Q: The target is a flavodoxin family protein from Megasphaera: MNAIVVYSSQTGRTKQIAQAVVSGLPEGTPCVSVDEMPKDLSGYDCVFVGFWSDKDQADPKGQEALRQIKNDNVAVFCNPS

The starting antibody Fv, numbered sequentially along each chain: VH: QVQLVQSGAEVKKPGESVKVSCKASGYSLTHAFVHWVRQAPGQGLEWMGWIHIKVNLIQYNEKFKGRVTITADKSTSTAYMELSSLRSEDTAVYYCARDTIEDIYWGQGTTVTVSS VL: DIQMTQSPSSLSASVGDRVTITCKASQNIDSYLAWYQQKPGKAPKLLISSASNLGSGVPSRFSGSGSGTDFTLTISSLQPEDFATYFCQQFYSAPNTFGQGTKVEIK

The predicted pose of the binder on its target:
Amino acid sequence: MNAIVVYSSQTGRTKQIAQAVVSGLPEGTPCVSVDEMPKDLSGYDCVFVGFWSDKDQADPKGQEALRQIKNDNVAVFCNPS
Amino acid sequence: QVQLVQSGAEVKKPGESVKVSCKASGYSLTHAFVHWVRQAPGQGLEWMGWIHIKVNLIQYNEKFKGRVTITADKSTSTAYMELSSLRSEDTAVYYCARDTIEDIYWGQGTTVTVSS
Amino acid sequence: DIQMTQSPSSLSASVGDRVTITCKASQNIDSYLAWYQQKPGKAPKLLISSASNLGSGVPSRFSGSGSGTDFTLTISSLQPEDFATYFCQQFYSAPNTFGQGTKVEIK
């Protein structure tokens, strides 16, 4: 499985969750912020997207990442505030 | 060319519900945010919520919480918006809009008339 | 909720005029702002995304600028097909509110 983890984080909490997600994935799996996300994700089998939210409100950078992702296998994780 | 096709016009009485569908022609909605927006006669636009079908995330305008339900059918690439406990002030044109990084495309609109 | 206030609410202009419409957000929305054009009986059409990015097939006489709280849509030389109502919308925080609209009418 060739995966990438992409996260949007303001306080660092979502980044910590993203790092925990990566620890359960193959060694060398990229873990990047939305600002560092590659423009072309077609080489990945699975994309994990992390964002922070308040009462189901995904943050705007997390939404921006989801707009760009066209992979068949996409999973989300969130850090409620 | 993206084309969103919405279900036909509806006439309802107060207290009833309406369910509007939105299907992309030649396109999948699964990787897009699908927004629902309404416009009362002669008025501005009012955002009701969105769904991201692939990951099943939903966001509502809290103004409609308890009355609006946004759903989707992945197998038919169709989004739905149901508004319950209708009142005369819910008379509007209801739009869906497909939101991706490349563009935002709108459906043709569905007129819902609520009259006693 | 983030309020989006457009100015002016309406204006009259002639073909060839430069038209400027402003949109002010009640709090910072970075560049998460879109502009739409709407003609009577029609769905809105995207003009500008992310405050300044021209939508697909949109004429270059349309431009958007601004970030934070103050945003501007400019039509450099108004054409007959540009008489319409224009809306801004923020995508920063739900509810994704619209401005009240600016009607551009022929003088």
């Amino acid at each position: 499985m060739n995966a990438i983890v992409v996260y949007s984080s303001q306080t660092g909490r979502t980044k910590q969750i993203a790092q925990a997600v990566v620890s359960g994935l193959p060694e060398g799996t990229p873990c990047v912020s939305v600002d560092e996300m590659p423009k072309d994700l077609s080489g990945y089998d699975c994309v994990f997207v992390g964002f922070w939210s308040d009462k189901d409100q995904a943050d705007p950078k997390g939404q921006e990442a989801l707009r760009q992702i066209k992979n068949d296998n996409v999973a989300v994780f969130c850090n409620p505030s | 060319q993206v084309q969103l096709v919405q279900s036909g016009a509806e006439v309802k009485k107060p207290g009833e519900s309406v369910k509007v569908s939105c299907k992309a022609s030649g396109y999948s909605l699964t990787h897009a945010f699908v927004h629902w927006v309404r416009q009362a006669p002669g008025q501005g636009l009012e955002w009701m919520g969105w769904i991201h079908i692939k990951v099943n995330l939903i966001q509502y305008n809290e103004k409609f919480k308890g009355r609006v339900t946004i759903t989707a059918d992945k197998s038919t690439s169709t989004a739905y918006m149901e508004l319950s406990s209708l009142r005369s002030e819910d008379t509007a044109v209801y739009y869906c809009a497909r939101d991706t990084i490349e563009d935002i495309y709108w459906g043709q609109g569905t007129t819902v008339t609520v009259s006693s | 909720d983030i309020q989006m206030t457009q100015s002016p609410s309406s204006l009259s202009a002639s073909v060839g005029d430069r038209v400027t419409i402003t949109c002010k957000a009640s709090q910072n929305i970075d560049s998460y702002l879109a502009w739409y054009q709407q003609k009577p009986g029609k769905a809105p059409k995207l003009l500008i995304s992310s405050a300044s990015n021209l939508g697909s097939g949109v004429p270059s006489r349309f431009s958007g600028s601004g970030s934070g709280t103050d945003f501007t849509l400019t039509i450099s030389s108004l054409q007959p097909e540009d008489f319409a109502t224009y809306f801004c919308q923020q995508f920063y925080s739900a509810p994704n509110t619209f401005g009240q609209g600016t009607k551009v009418e022929i003088k």

A: All structures and binding effects here are computed, not measured.

Q: The first step is H:I58L (H: is heavy chain, L: light, and target residues have no prefix). This CDR-H2 isoleucine has no steady target contact. Is it true that binding would be unaffected?

A: Yes, essentially, by prediction. Leucine makes no steady contact either, so the parent, the best design so far, stays.

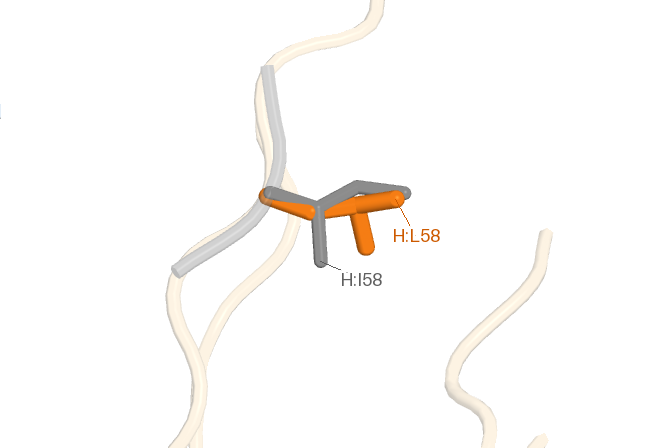
H:I58L, with no target residue near enough to draw; close-ups show old side chains gray, new ones orange and target residues blue. Here and below, any dashes link polar atoms that lie close in one sampled model; a bond that most other predictions lack is treated as absent in the text.

Q: L:Y32 in CDR-L1 and L:Y92 in CDR-L3 both rest against P60, and L:Y32 hydrogen-bonds to E64. Say what L:Y32F with L:Y92K does to the interaction.

A: It loosens the modelled interaction. Both replacements still touch P60 and H:K54 gains contact with D72, but the E64 bond disappears. Lysine may cover proline less well than a ring does, though neither mutation is isolated.

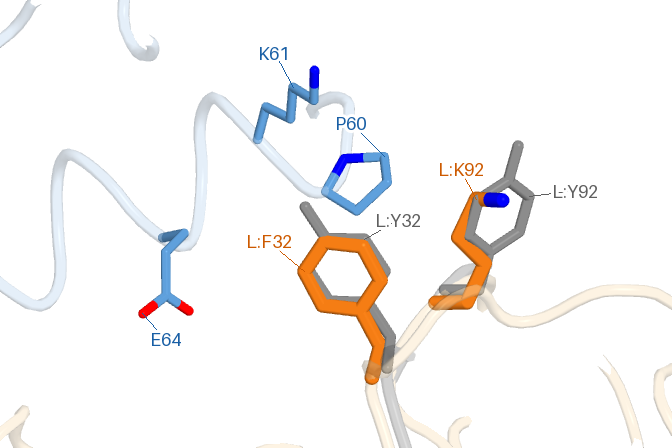
L:Y32F and L:Y92K with target P60, K61 and E64.

Q: H:F33 in CDR-H1 lies against helix residues Q63, L66 and R67. Does H:F33M help or hurt, combined with L:Y92N beside P60?

A: It hurts badly in the prediction, leaving no reliable binding arrangement. Losing two aromatic rings may remove too much packing.

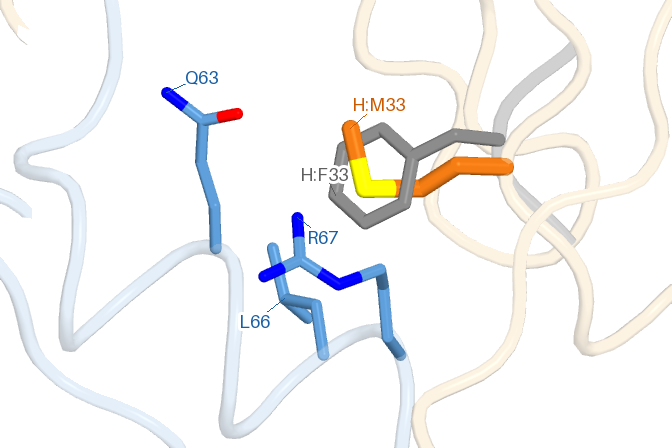
H:F33M with target Q63, L66 and R67.

Q: In CDR-L3, L:F91 grazes P60 and R67, while L:A94 touches Q57. Do L:F91M and L:A94S weaken the interaction?

A: No, it is predicted to tighten, and this becomes the parent. Methionine brushes Q63 and R67, L:S94 adds a hydrogen bond to Q57 involving backbone, and H:H31 gains packing against N71. The new bond may help, but the credit belongs to the pair.

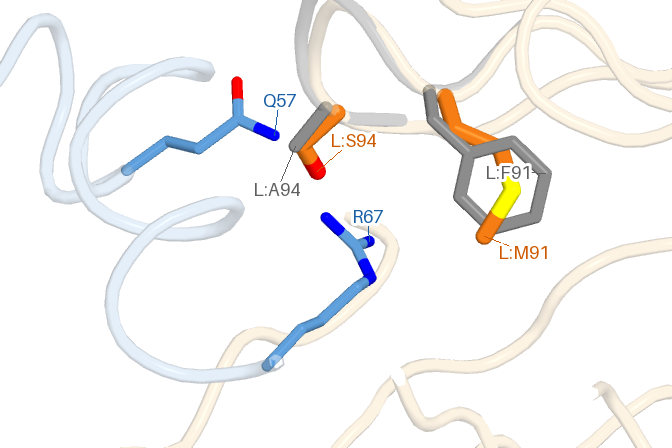
L:A94S and L:F91M with target Q57 and R67.

Q: H:T30 has no steady contact; H:K54 in CDR-H2 touches V74 and hydrogen-bonds to the D72 backbone. Do H:T30I and H:K54L leave binding unchanged?

A: No, computed binding goes up, and both carry forward. Isoleucine just reaches D72, leucine packs against D72 and V74, and H:H31 trades its N71 packing for a hydrogen bond to D72. Leucine plausibly suits the nonpolar V74 better than lysine, though either mutation could contribute.

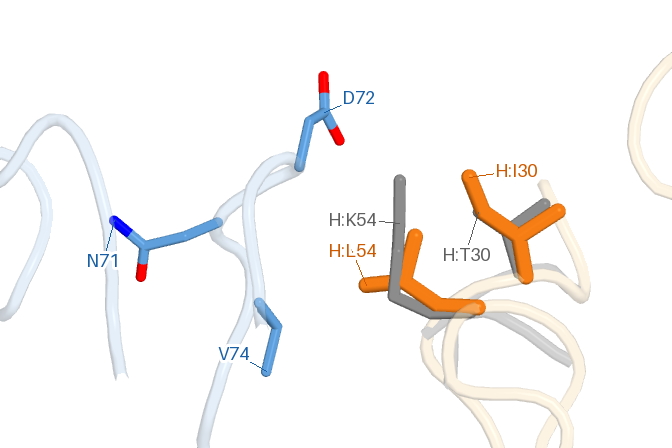
H:K54L and H:T30I with target N71, D72 and V74.

Q: H:Q59 in CDR-H2 now touches Q57 on a target loop. Would you expect H:Q59T to destabilise the complex?

A: No, the model suggests it is stabilised, making this the parent. Threonine keeps that contact and hydrogen-bonds to the D56 backbone. H:W50 gains packing and a hydrogen bond with Q57, and L:Y32 packs against E64, although L:S94 loses its Q57 bond. The shorter side chain may let the loop settle closer.

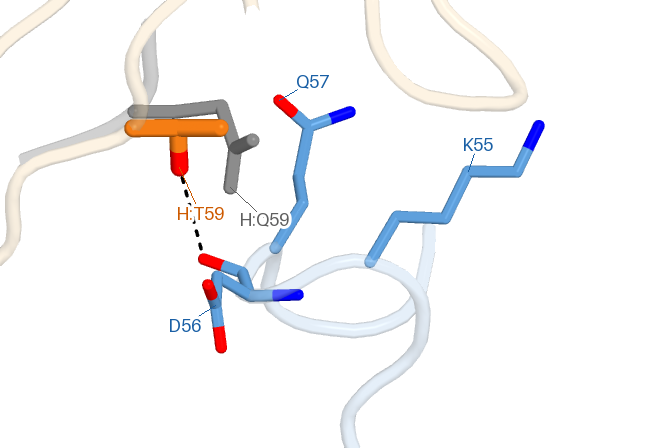
H:Q59T with target K55, D56 and Q57.

Q: L:N96 in CDR-L3 hydrogen-bonds to Q57 in this parent. Is it true that L:N96R would leave binding unaffected?

A: No, predicted binding drops sharply. Arginine bonds to Q57 and Q63, but brings positive charge near R67, and H:W50 loses its Q57 bond. Repulsion and disruption around Q57 probably outweigh the extra bond.

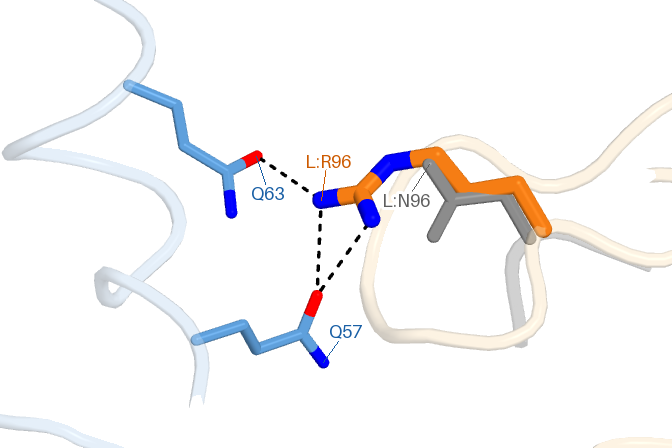
L:N96R with target Q57 and Q63.

Q: L:Y32 touches P60 and E64, hydrogen-bonding to the latter. Say what L:Y32P does.

A: Nothing notable; the modelled interaction holds and the parent stays. Proline has no steady target contact, so the tyrosine's contacts look dispensable. That casts suspicion on L:Y92K in the second step.

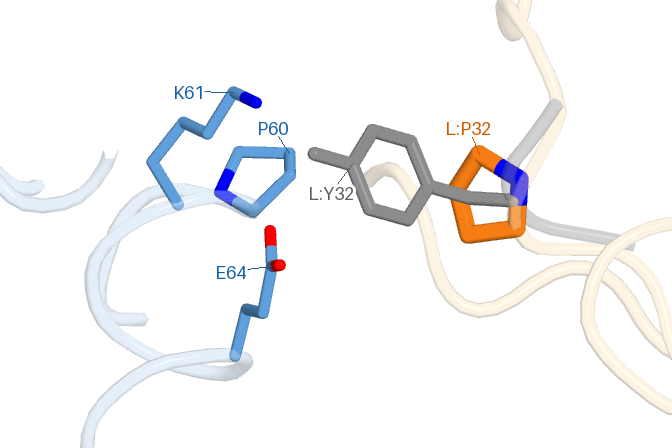
L:Y32P with target P60, K61 and E64.

Q: H:L57 in CDR-H2 sits against strand residue F51. Does H:L57S help or hurt, together with L:Y32D near P60 and E64?

A: It is predicted to hurt greatly, and no convincing complex emerges. Serine would give up hydrophobic contact with F51, and aspartate might repel E64. Either could be responsible.

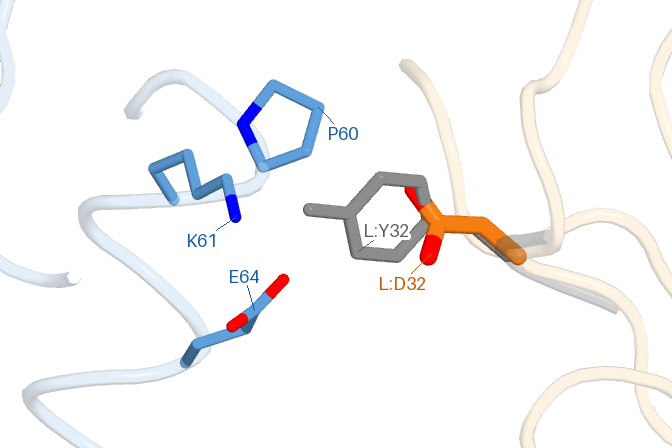
L:Y32D, laid onto the parent's pose, with target P60, K61 and E64.

Q: H:D99 in CDR-H3 forms a salt bridge with R67, and L:Y92 contacts P60. Do H:D99Q and L:Y92F weaken the interaction?

A: Yes, according to the prediction. Both positions keep their packing and H:T100 gains a backbone hydrogen bond with R67, but the R67 salt bridge goes, as does one between H:E102 and K70. Lost charge pairing seems likelier to matter than the missing tyrosine hydroxyl.

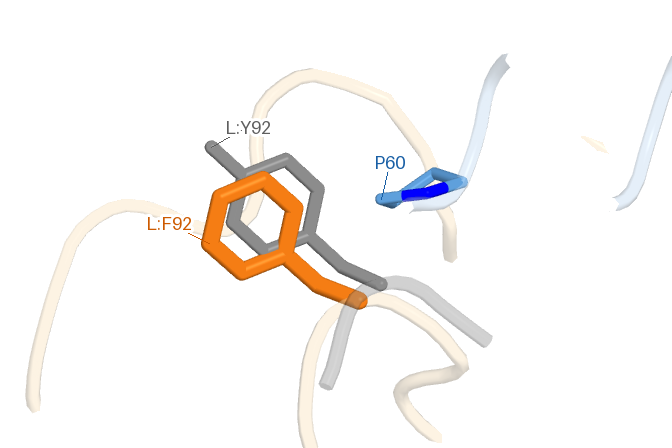
L:Y92F with target P60.

Q: Does H:E102Y, replacing the CDR-H3 glutamate that pairs with K70, leave binding unchanged?

A: Yes, about unchanged as computed, so the parent stays. Tyrosine makes no steady contact, suggesting this salt bridge contributes little.

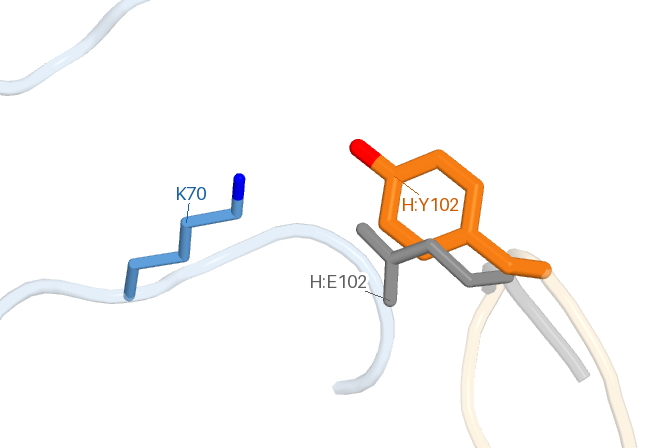
H:E102Y with target K70.

Q: H:V55 in CDR-H2 nestles against strand residues V74 and V76. Would you expect H:V55Y to destabilise the complex, along with H:E102Q opposite K70?

A: Yes, severely, by prediction; the model finds no dependable placement. Since the K70 bridge looks expendable, the likelier cause is tyrosine crowding a spot that fits valine.

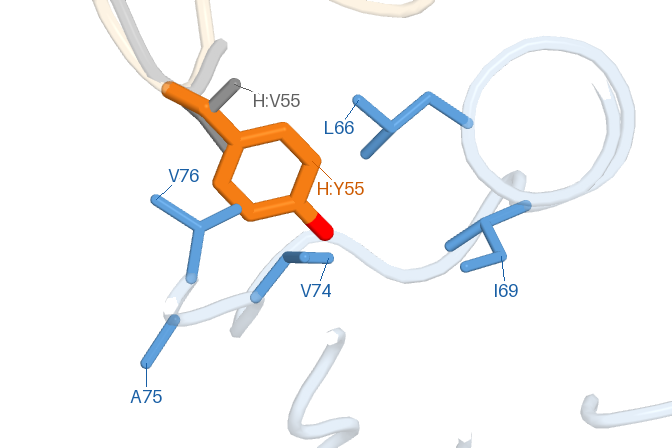
H:V55Y, laid onto the parent's pose, with target L66, I69, V74, A75 and V76.

Q: H:H31 in CDR-H1 touches K70 and hydrogen-bonds to D72 and the K70 and N71 backbones. L:M91 skims Q63 and R67. Is it true that H:H31N with L:M91K would leave binding unaffected?

A: No, predicted binding drops. Asparagine still touches K70 but keeps only the N71 bond, while lysine puts positive charge near R67. Both could cost something.

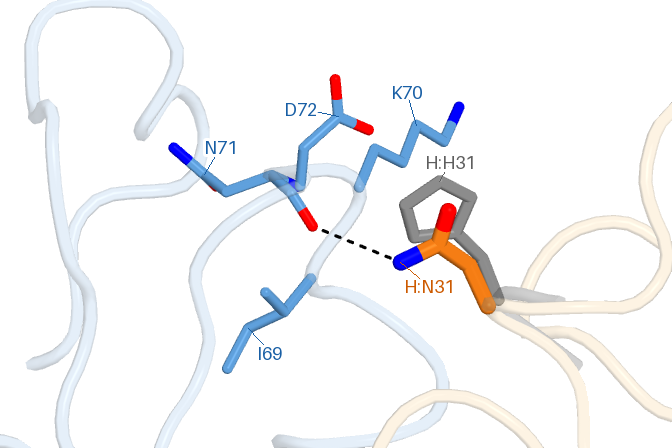
H:H31N with target I69, K70, N71 and D72.

Q: Say what L:N96K does to the interaction, replacing the asparagine bonded to Q57.

A: It loosens the computed interaction. Lysine bonds to Q63 instead. L:S94 regains its Q57 bond, but H:W50 and H:T59 lose their hold on that residue. Like arginine, a long, positive side chain seems to upset the arrangement around Q57.

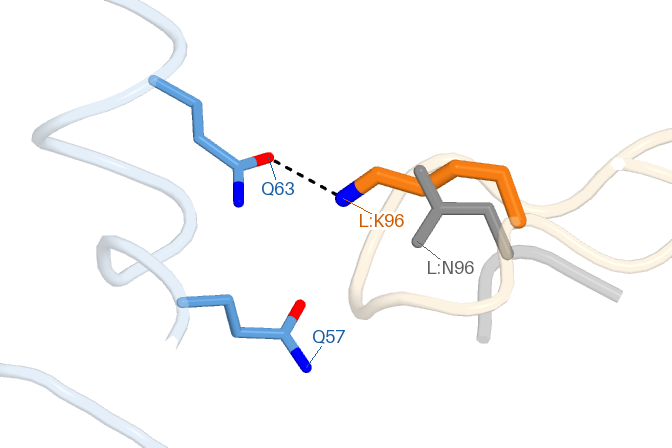
L:N96K with target Q57 and Q63.

Q: H:I101 in CDR-H3 leans on R67 and Q68. Does H:I101L help or hurt?

A: Neither, in the prediction. Leucine touches the same residues, probably because its size and hydrophobicity are similar. The parent stays.

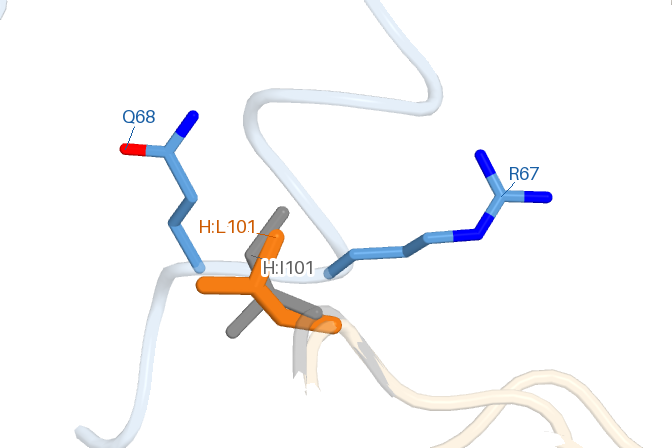
H:I101L with target R67 and Q68.

Q: Which design is best overall?

A: The one carrying H:T30I, H:K54L, H:Q59T, L:F91M and L:A94S, with a confidently modelled interface and far better predicted binding than the start.

Its sequence: VH: QVQLVQSGAEVKKPGESVKVSCKASGYSLIHAFVHWVRQAPGQGLEWMGWIHILVNLITYNEKFKGRVTITADKSTSTAYMELSSLRSEDTAVYYCARDTIEDIYWGQGTTVTVSS VL: DIQMTQSPSSLSASVGDRVTITCKASQNIDSYLAWYQQKPGKAPKLLISSASNLGSGVPSRFSGSGSGTDFTLTISSLQPEDFATYFCQQMYSSPNTFGQGTKVEIK

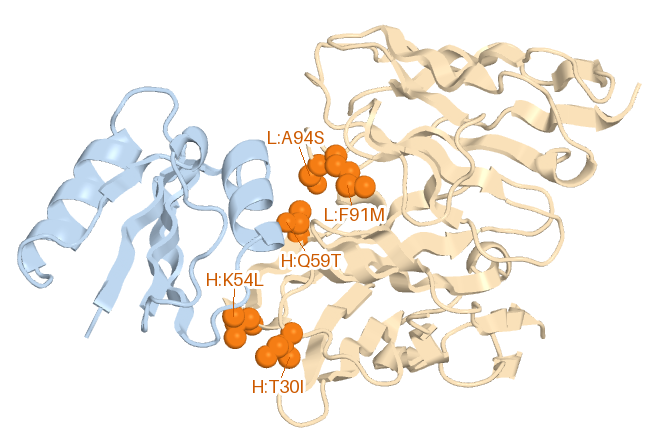
The final complex, target pale blue and binder pale orange, with side chains that differ from the start as orange spheres.

Q: What does this target want from a binder?

A: The predictions favor compact hydrophobic residues at H:54, H:55 and H:57, covering V74, V76 and F51, and aromatic rings at H:33 against the helix and L:92 against P60. They also favor aspartate at H:99 for R67 and histidine at H:31 for the K70–D72 loop. These preferences come from paired mutations, so each is tentative.

Single mutations make the clearest case around D56 and Q57, favoring the small, neutral, polar H:T59 and L:N96 alongside H:W50. L:32 and H:102 can lose their contacts at little predicted cost, and H:101 accepts leucine. Avoid long, positive side chains at L:96, and probably also positive charge at L:91, bulk at H:55 and acid at L:32.